A serine on one strand of a gammaproteobacterial ferredoxin, a small iron-sulfur protein, offers a binder hydrogen bonds through its backbone. Beside that strand lies a helix bearing lysines and a glutamate.

Target sequence: MAEFYVEINAQANGDHLVHNAACSLLPAKDGIRYLGSIASCASAVKKAAESFRQVNGCPQCATSCHIA

Starting minibinder, 82 residues: MKLLKKKLILIDPKSGEKVTINLEQKSENTFDATLNYESGEPKIFVFDKKDKSEWESVKEEIIKRLGDSEKKKKEIIKLFNI

Predicted structure:
């Protein structure tokens, strides 16, 4: 289980990135939304999709869920 | 389609505080299991029912926190019959 967050602001390509709490690329607290305690980045991305149309895994901390 | 919502009310053995366990289906396969305490922030667990290891991990964590008797364990297990 890890704590996951989603960026409130989209990247230039429209993606809202999903990070775990330990990610060095995690933005400041006011730029992220808590998703929950989750065992996989796949389920974290699905949770984030409840809030945003375009969601992706962080290429650093959620590499297996990142789609280039 | 009707999305599943179930709840269970238990007493947290460490604090003596009432806790409400809300199991809510968010889509065909995704669920939130939320622990709502009388004070403090809720604890949210998210899982996919098709991933048995993920589902079991959430159930086991809730049993670890709240299942201090066989009755409470059976109630939590029954809640997770989805």

All structures and binding changes here come from a computational model, not from measurement.

The serine is the target's Ser37, and the binder's fourth strand pairs with it through Ile44 and Val46. The binder's Lys43, Asp32 and Asp48 form salt bridges with the target's Glu3, Lys47 and Lys46, respectively. Each trial alters the parent sequence, meaning the best design so far, and swaps always refer to binder positions.

## Trial 1: E61S

Problem: Does E61S make the binder bind the target better?

Solution: No, predicted binding stays about the same. Glu61, in the binder's first helix, has no lasting target contact, and serine only grazes the target's Met1. Little changes at the interface, and the parent sequence stays.

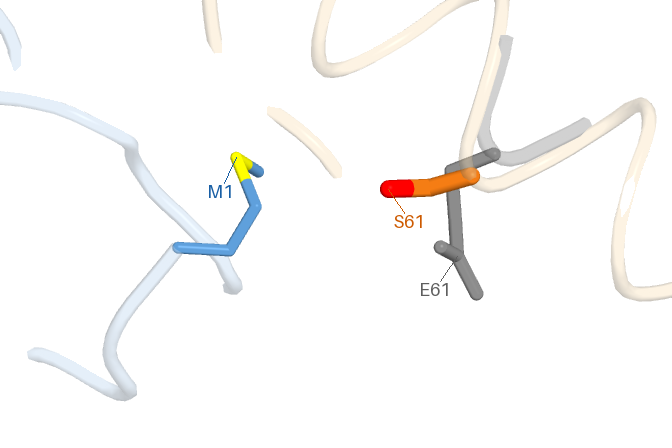
E61S near the target's Met1, with the old side chain gray, the new one orange and target residues blue. In every panel, a dashed line is a polar contact in that particular model; some don't hold up in repeat predictions, and the text doesn't count them.

## Trial 2: T30E/I44N/V46K

Problem: Does the T30E/I44N/V46K variant hold the target as well as before?

Solution: No, its predicted hold is far weaker, with no reliable pose, and it is dropped. In the parent sequence, Thr30 rests against the target's Lys46, Ile44 against Gly36, and Val46 against Ile38 and Lys47. Replacing the branched, nonpolar residues that flank the strand pairing plausibly disrupts it, but no swap is tested alone.

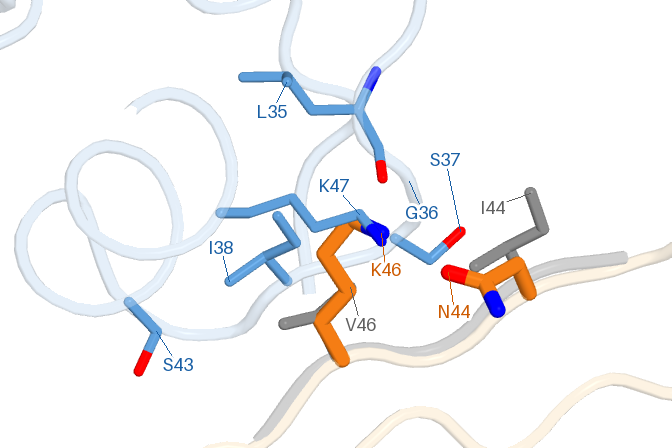
V46K and I44N laid onto the parent's pose, near the target's Gly36, Ser37, Ile38 and Lys47.

## Trial 3: K26E/V46T/E54R

Problem: What is the expected binding outcome of K26E/V46T/E54R?

Solution: Probably much diminished binding, with no trustworthy pose. The binder's loop residue Lys26 lies against the target's Glu50, while Glu54, in the first helix, touches Ala39 and hydrogen-bonds to Ser40 and Ser43. Both charges reverse and Val46 turns more polar, so the cause cannot be singled out. The parent sequence stays.

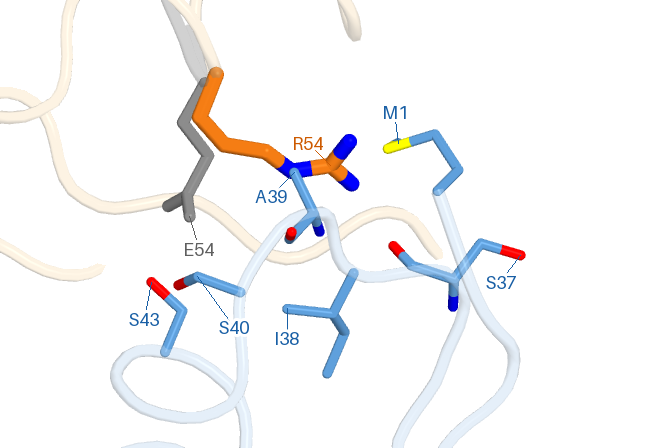
E54R laid onto the parent's pose, near the target's Ala39, Ser40 and Ser43.

## Trial 4: K26S/K43R

Problem: Is the K26S/K43R variant expected to keep, gain or lose binding?

Solution: It is likely to lose binding, and is set aside. Ser26 hydrogen-bonds to the target's Glu50 and removes a positive charge near Lys47. Arg43 keeps lysine's links to the target's Glu3 and Ser37. These changes look harmless, but the binder's Phe45 loses its contact with Met1, which may contribute.

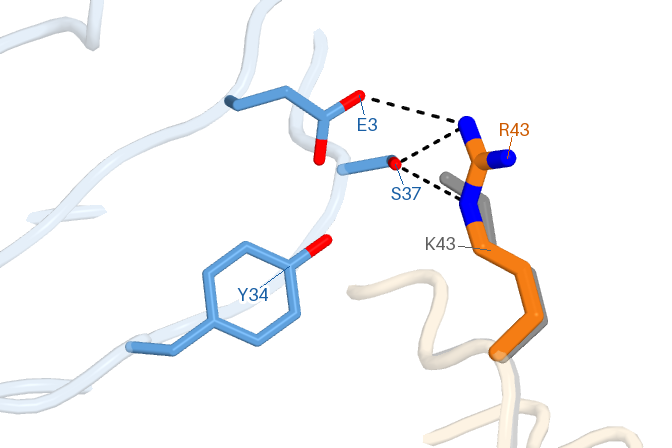
K43R with the target's Glu3, Tyr34 and Ser37.

## Trial 5: K26H/E54L

Problem: Consider K26H/E54L. Does it raise, lower or preserve binding?

Solution: It sharply lowers predicted binding, and the model cannot place the binder with confidence. Histidine shortens the side chain that reaches the target's Glu50, and leucine cannot make glutamate's hydrogen bonds to Ser40 and Ser43. Either swap could be responsible, and neither is kept.

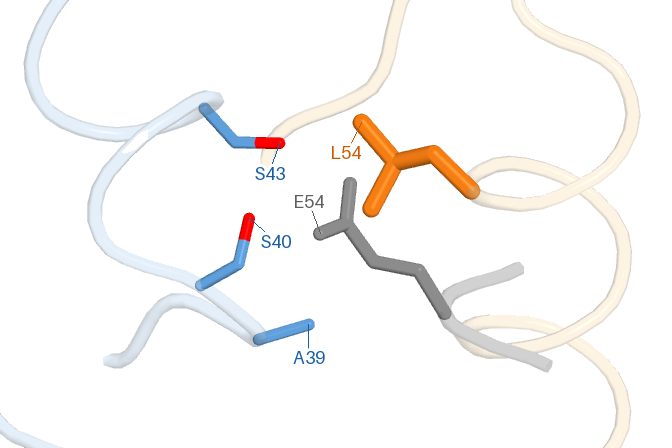
E54L with the target's Ala39, Ser40 and Ser43.

## Trial 6: E24I

Problem: Is E24I an improvement or a regression relative to the parent sequence?

Solution: A predicted improvement. Position 24, on the binder's second strand, has no stable target contact before or after, though the binder's Glu54 gains a hydrogen bond to the backbone of the target's Ser40. Isoleucine suits strands and may steady the fold, an indirect effect at most. E24I enters the parent sequence.

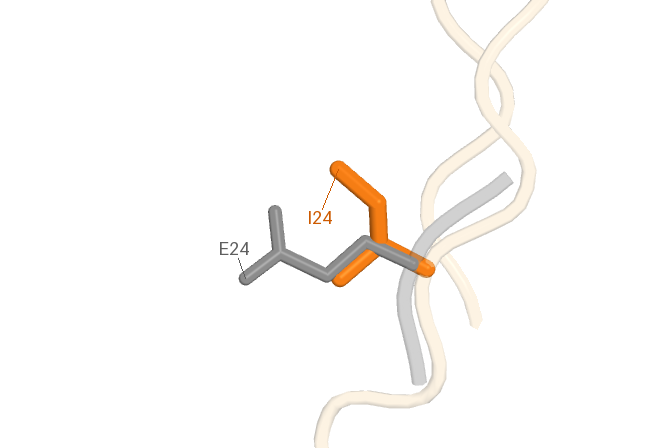
E24I, with no target residue close enough to draw.

## Trial 7: F45D

Problem: Does F45D strengthen binding to the target?

Solution: No, predicted binding is far worse, and Phe45 stays. Its ring, on the pairing strand, lies against the target's Met1 and Ser37, which aspartate hardly reaches. The binder's Lys43 also loses its links to Glu3 and Ser37. A short, charged side chain seems unable to supply the packing that supports this end of the interface.

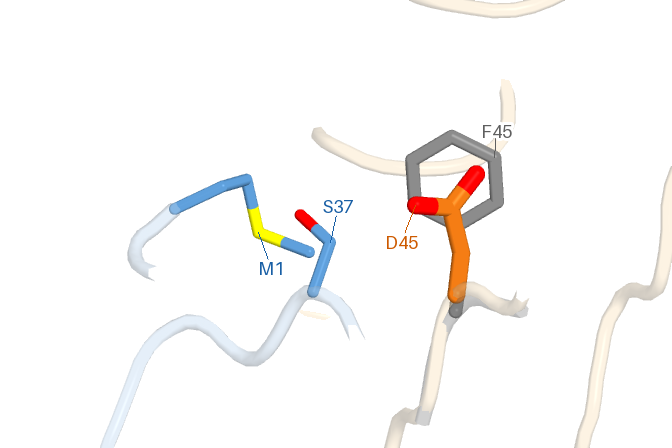
F45D with the target's Met1 and Ser37.

## Trial 8: K2H/T30L/E41K

Problem: Does the K2H/T30L/E41K variant still hold the target as well?

Solution: Yes, and it is predicted to hold even better. On the third strand, Thr30 by now only brushes the target's Lys46, whereas leucine nestles against Lys46 and Lys47, whose long carbon stems suit a nonpolar partner. Loop positions 2 and 41 make no regular target contact, and Glu54's bond to the target's Ser40 backbone disappears. Leu30 offers the clearest explanation but is not isolated. All three swaps are carried forward.

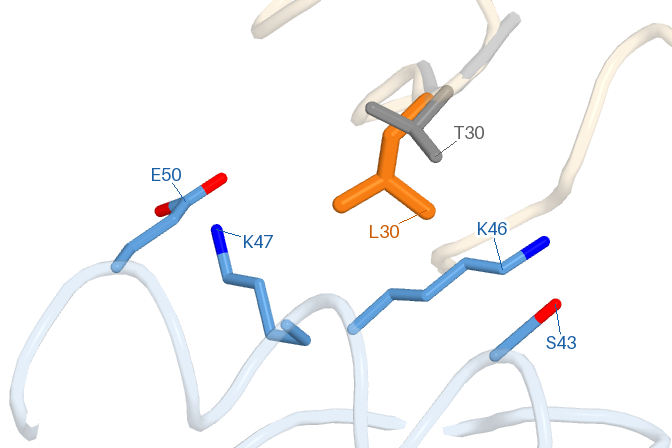
T30L with the target's Ser43, Lys46, Lys47 and Glu50.

## Trial 9: I44V/W55Q

Problem: What binding outcome is expected from I44V/W55Q?

Solution: Probably improved binding. Valine, like isoleucine, favors strands, and it preserves both the packing against the target's Gly36 and the backbone bond to Ser37. Position 55, in the first helix, has no sustained target contact with either residue. The contacts do not explain the gain, and both swaps join the parent sequence.

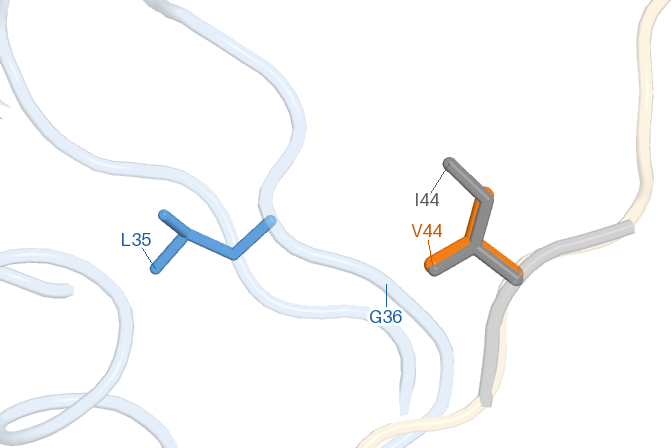
I44V with the target's Leu35 and Gly36.

## Trial 10: V58Y

Problem: Should the V58Y variant keep, gain or lose binding?

Solution: It is likely to lose a great deal, and no dependable pose emerges. Val58, in the binder's first helix, only skims the target's Met1 in the parent sequence. A light contact need not mean spare room, and tyrosine may crowd either the target or the binder's own fold. Valine stays.

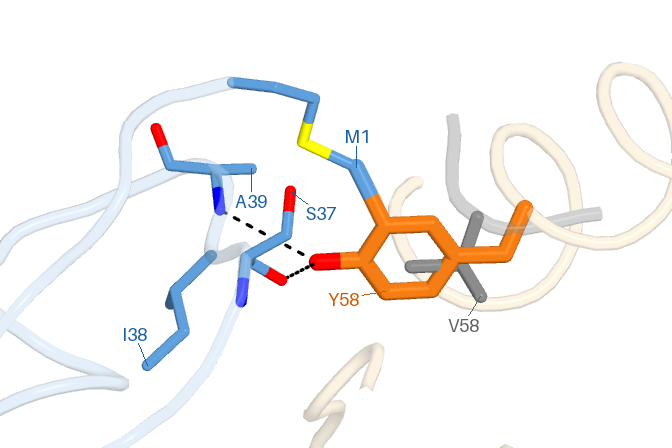
V58Y with the target's Met1, Ser37, Ile38 and Ala39.

## Trial 11: K26Y/E54A

Problem: Consider K26Y/E54A. Is binding raised, lowered or preserved?

Solution: Predicted binding is greatly lowered, and the pose becomes uncertain. Tyrosine puts a rigid ring where flexible Lys26 meets the target's Glu50, and alanine removes the group that bonds to Ser40 and Ser43. Their effects cannot be separated, and both are discarded.

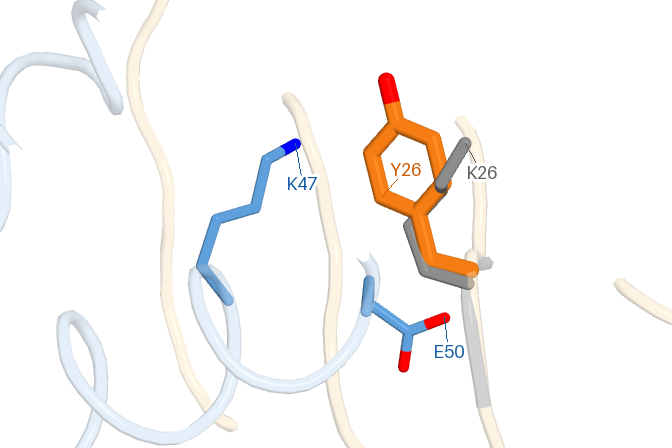
K26Y with the target's Lys47 and Glu50.

## Trial 12: E54T

Problem: For binding, is E54T an improvement or a regression?

Solution: A predicted regression. Threonine touches the target's Ala39 but gives up glutamate's hydrogen bonds to Ser40 and Ser43, while the binder's Leu30 gains contact with Glu50. The lost bonds may matter, or threonine's branched shape may sit poorly in this helix. Glu54 stays.

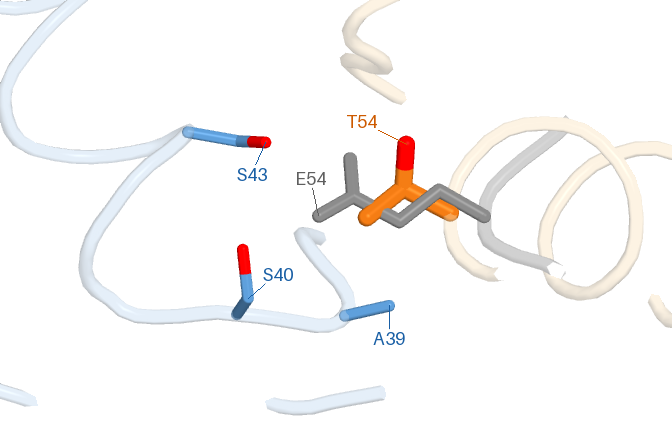
E54T with the target's Ala39, Ser40 and Ser43.

## Trial 13: E54G

Problem: Does E54G make the binder bind better?

Solution: No, modelled binding is about unchanged, and the parent sequence stays. Glycine scarcely meets the target's Ala39 and also forfeits the bonds to Ser40 and Ser43, and the binder's Lys43 loses its bond to Ser37. Glutamate's hydrogen bonds therefore appear dispensable, so their loss alone is unlikely to explain the threonine result.

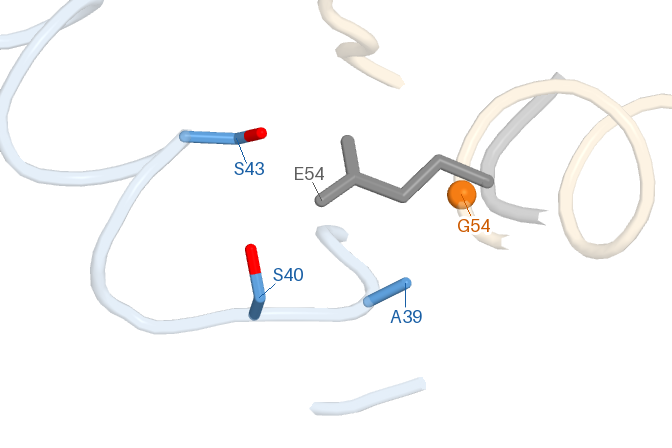
E54G with the target's Ala39, Ser40 and Ser43.

## Trial 14: E54Y

Problem: Does the E54Y variant hold on as well as the parent sequence?

Solution: No, it is predicted to hold far less well, without a credible pose, and is rejected. A bulky ring replaces the glutamate facing the target's Ser40 and Ser43. Since having no side chain here is tolerated, poor fit is a likelier cause than missing hydrogen bonds.

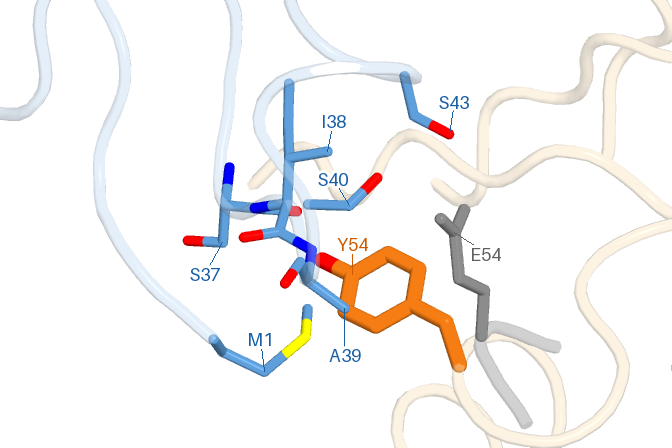
E54Y laid onto the parent's pose, near the target's Ile38, Ala39, Ser40 and Ser43.

## Trial 15: K26E/K43G/V46Q

Problem: What is the expected effect of K26E/K43G/V46Q on binding?

Solution: Probably a large loss, with no convincing pose. Glu26 would bring a negative charge toward the target's Glu50. Gly43 cannot bridge to Glu3 and may loosen the pairing strand, while Gln46 puts a polar group beside Ile38. Any of these could contribute, and none is kept.

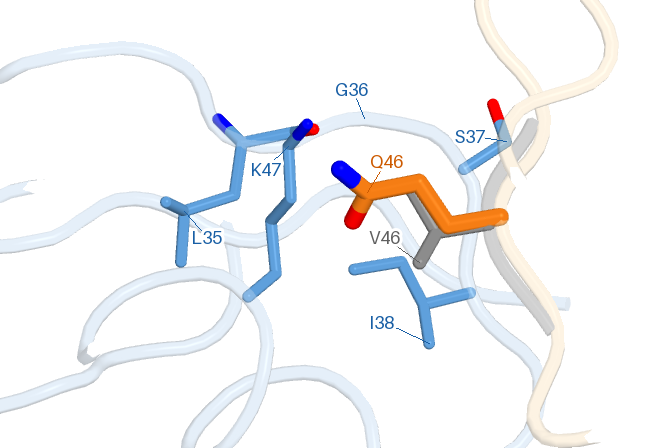
V46Q laid onto the parent's pose, near the target's Ser37, Ile38 and Lys47.

## Trial 16: F45E/D48F/I76V

Problem: Is F45E/D48F/I76V expected to keep, gain or lose binding?

Solution: It is likely to lose binding heavily, with no settled pose, and is dropped. Glu45 replaces the ring that covers the target's Met1 and Ser37, and Phe48 cannot form the salt bridge with the target's Lys46. Ile76, in the second helix, has no persistent target contact. The result echoes F45D, though it does not isolate position 45.

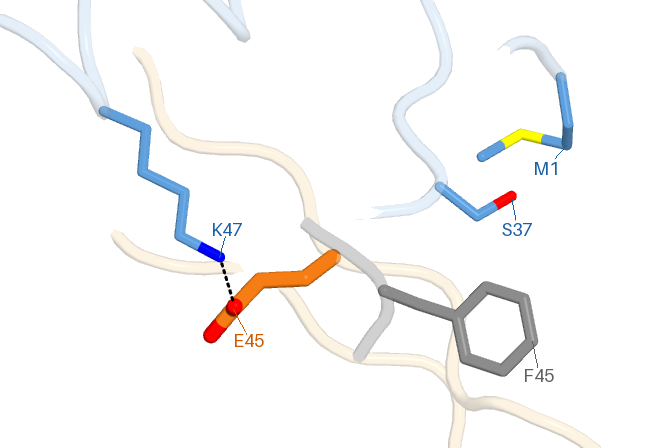
F45E with the target's Met1, Ser37 and Lys47.

## Trial 17: V46H

Problem: Consider V46H. Does it raise, lower or preserve binding?

Solution: It lowers predicted binding steeply. Histidine still touches the target's Ile38 and Lys47 and also reaches Ser43, but the backbone bond from this position to Ser37 is gone. The binder's Leu30 also loses contact with Lys47. The larger, more polar side chain seems to disturb the strand pairing, and added contact does not compensate. Val46 stays.

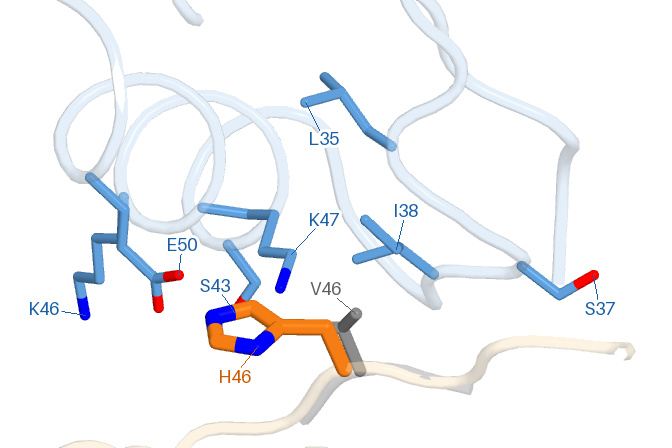
V46H with the target's Ser37, Ile38, Ser43 and Lys47.

## Trial 18: D48Q

Problem: Is D48Q an improvement or a regression in binding?

Solution: Neither, as it is predicted to perform on par, and the parent sequence stays. On the fourth strand, Asp48 forms a salt bridge with the target's Lys46. Glutamine instead leans on the target's Ser43 and hydrogen-bonds to it, apparently an even trade of polar contacts.

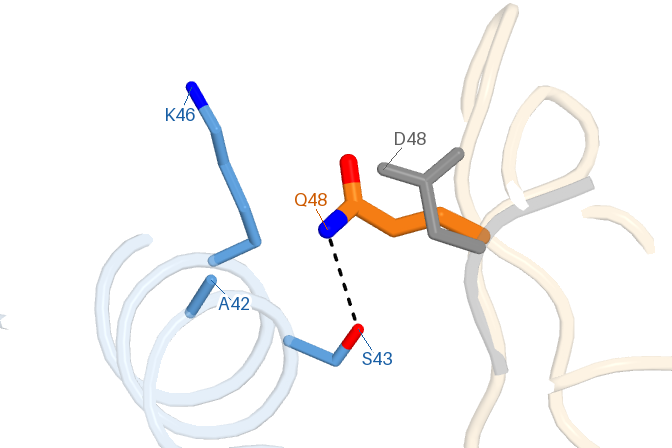
D48Q with the target's Ala42, Ser43 and Lys46.

## Trial 19: D48Y

Problem: Does D48Y make the binder bind the target better?

Solution: No, it is predicted to bind worse, and Asp48 stays. Tyrosine lies against the target's Lys46, but makes neither aspartate's salt bridge nor glutamine's hydrogen bond. Packing alone seems a poor substitute for a polar contact here.

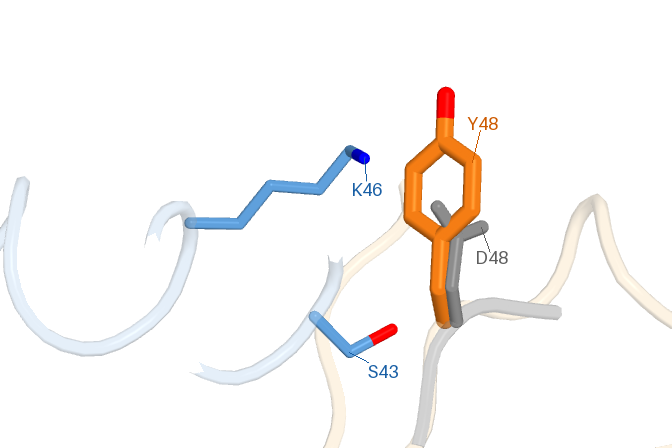
D48Y with the target's Ser43 and Lys46.

## What the target wants

The best design comes from trial 9 and carries K2H/E24I/T30L/E41K/I44V/W55Q. Its modelled interface is confident, and its predicted binding is far better than the starting design's.

Final sequence: MHLLKKKLILIDPKSGEKVTINLIQKSENLFDATLNYESGKPKVFVFDKKDKSEQESVKEEIIKRLGDSEKKKKEIIKLFNI

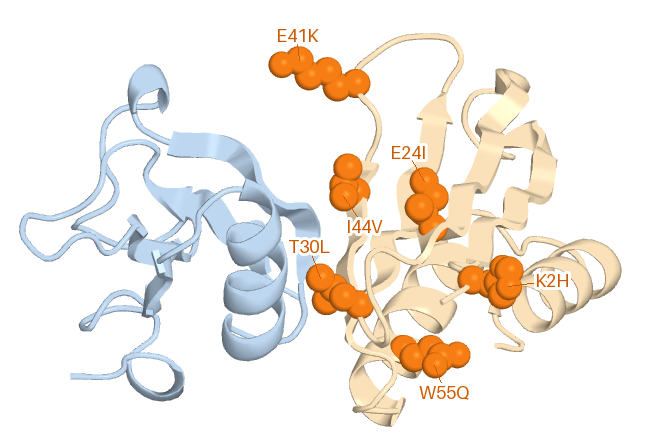
The final complex, with the target pale blue, the binder pale orange and side chains that differ from the start as orange spheres.

The predictions favor a binder strand paired with the target's Ser37, with compact, branched, nonpolar residues at binder positions 44 and 46 against Gly36 and Ile38. Between them, Phe45 covers Met1 and Ser37. Leucine at binder position 30 appears to suit the stems of the target's Lys46 and Lys47, although it arrives with other swaps.

Around this core, the favored design keeps Lys43 facing the target's Glu3 and Asp32 facing Lys47. Binder position 48 prefers a polar partner for the target's helix, either aspartate or glutamine. Position 54 does comparably with glutamate or glycine, and less well with threonine. Every variant that replaces the binder's Lys26 fares worse, but always alongside other swaps, so its own role remains open. Ile24 helps without any steady target contact.

The predictions disfavor acidic residues at binder position 45, larger or polar residues at 46, and tyrosine at 48, 54 or 58.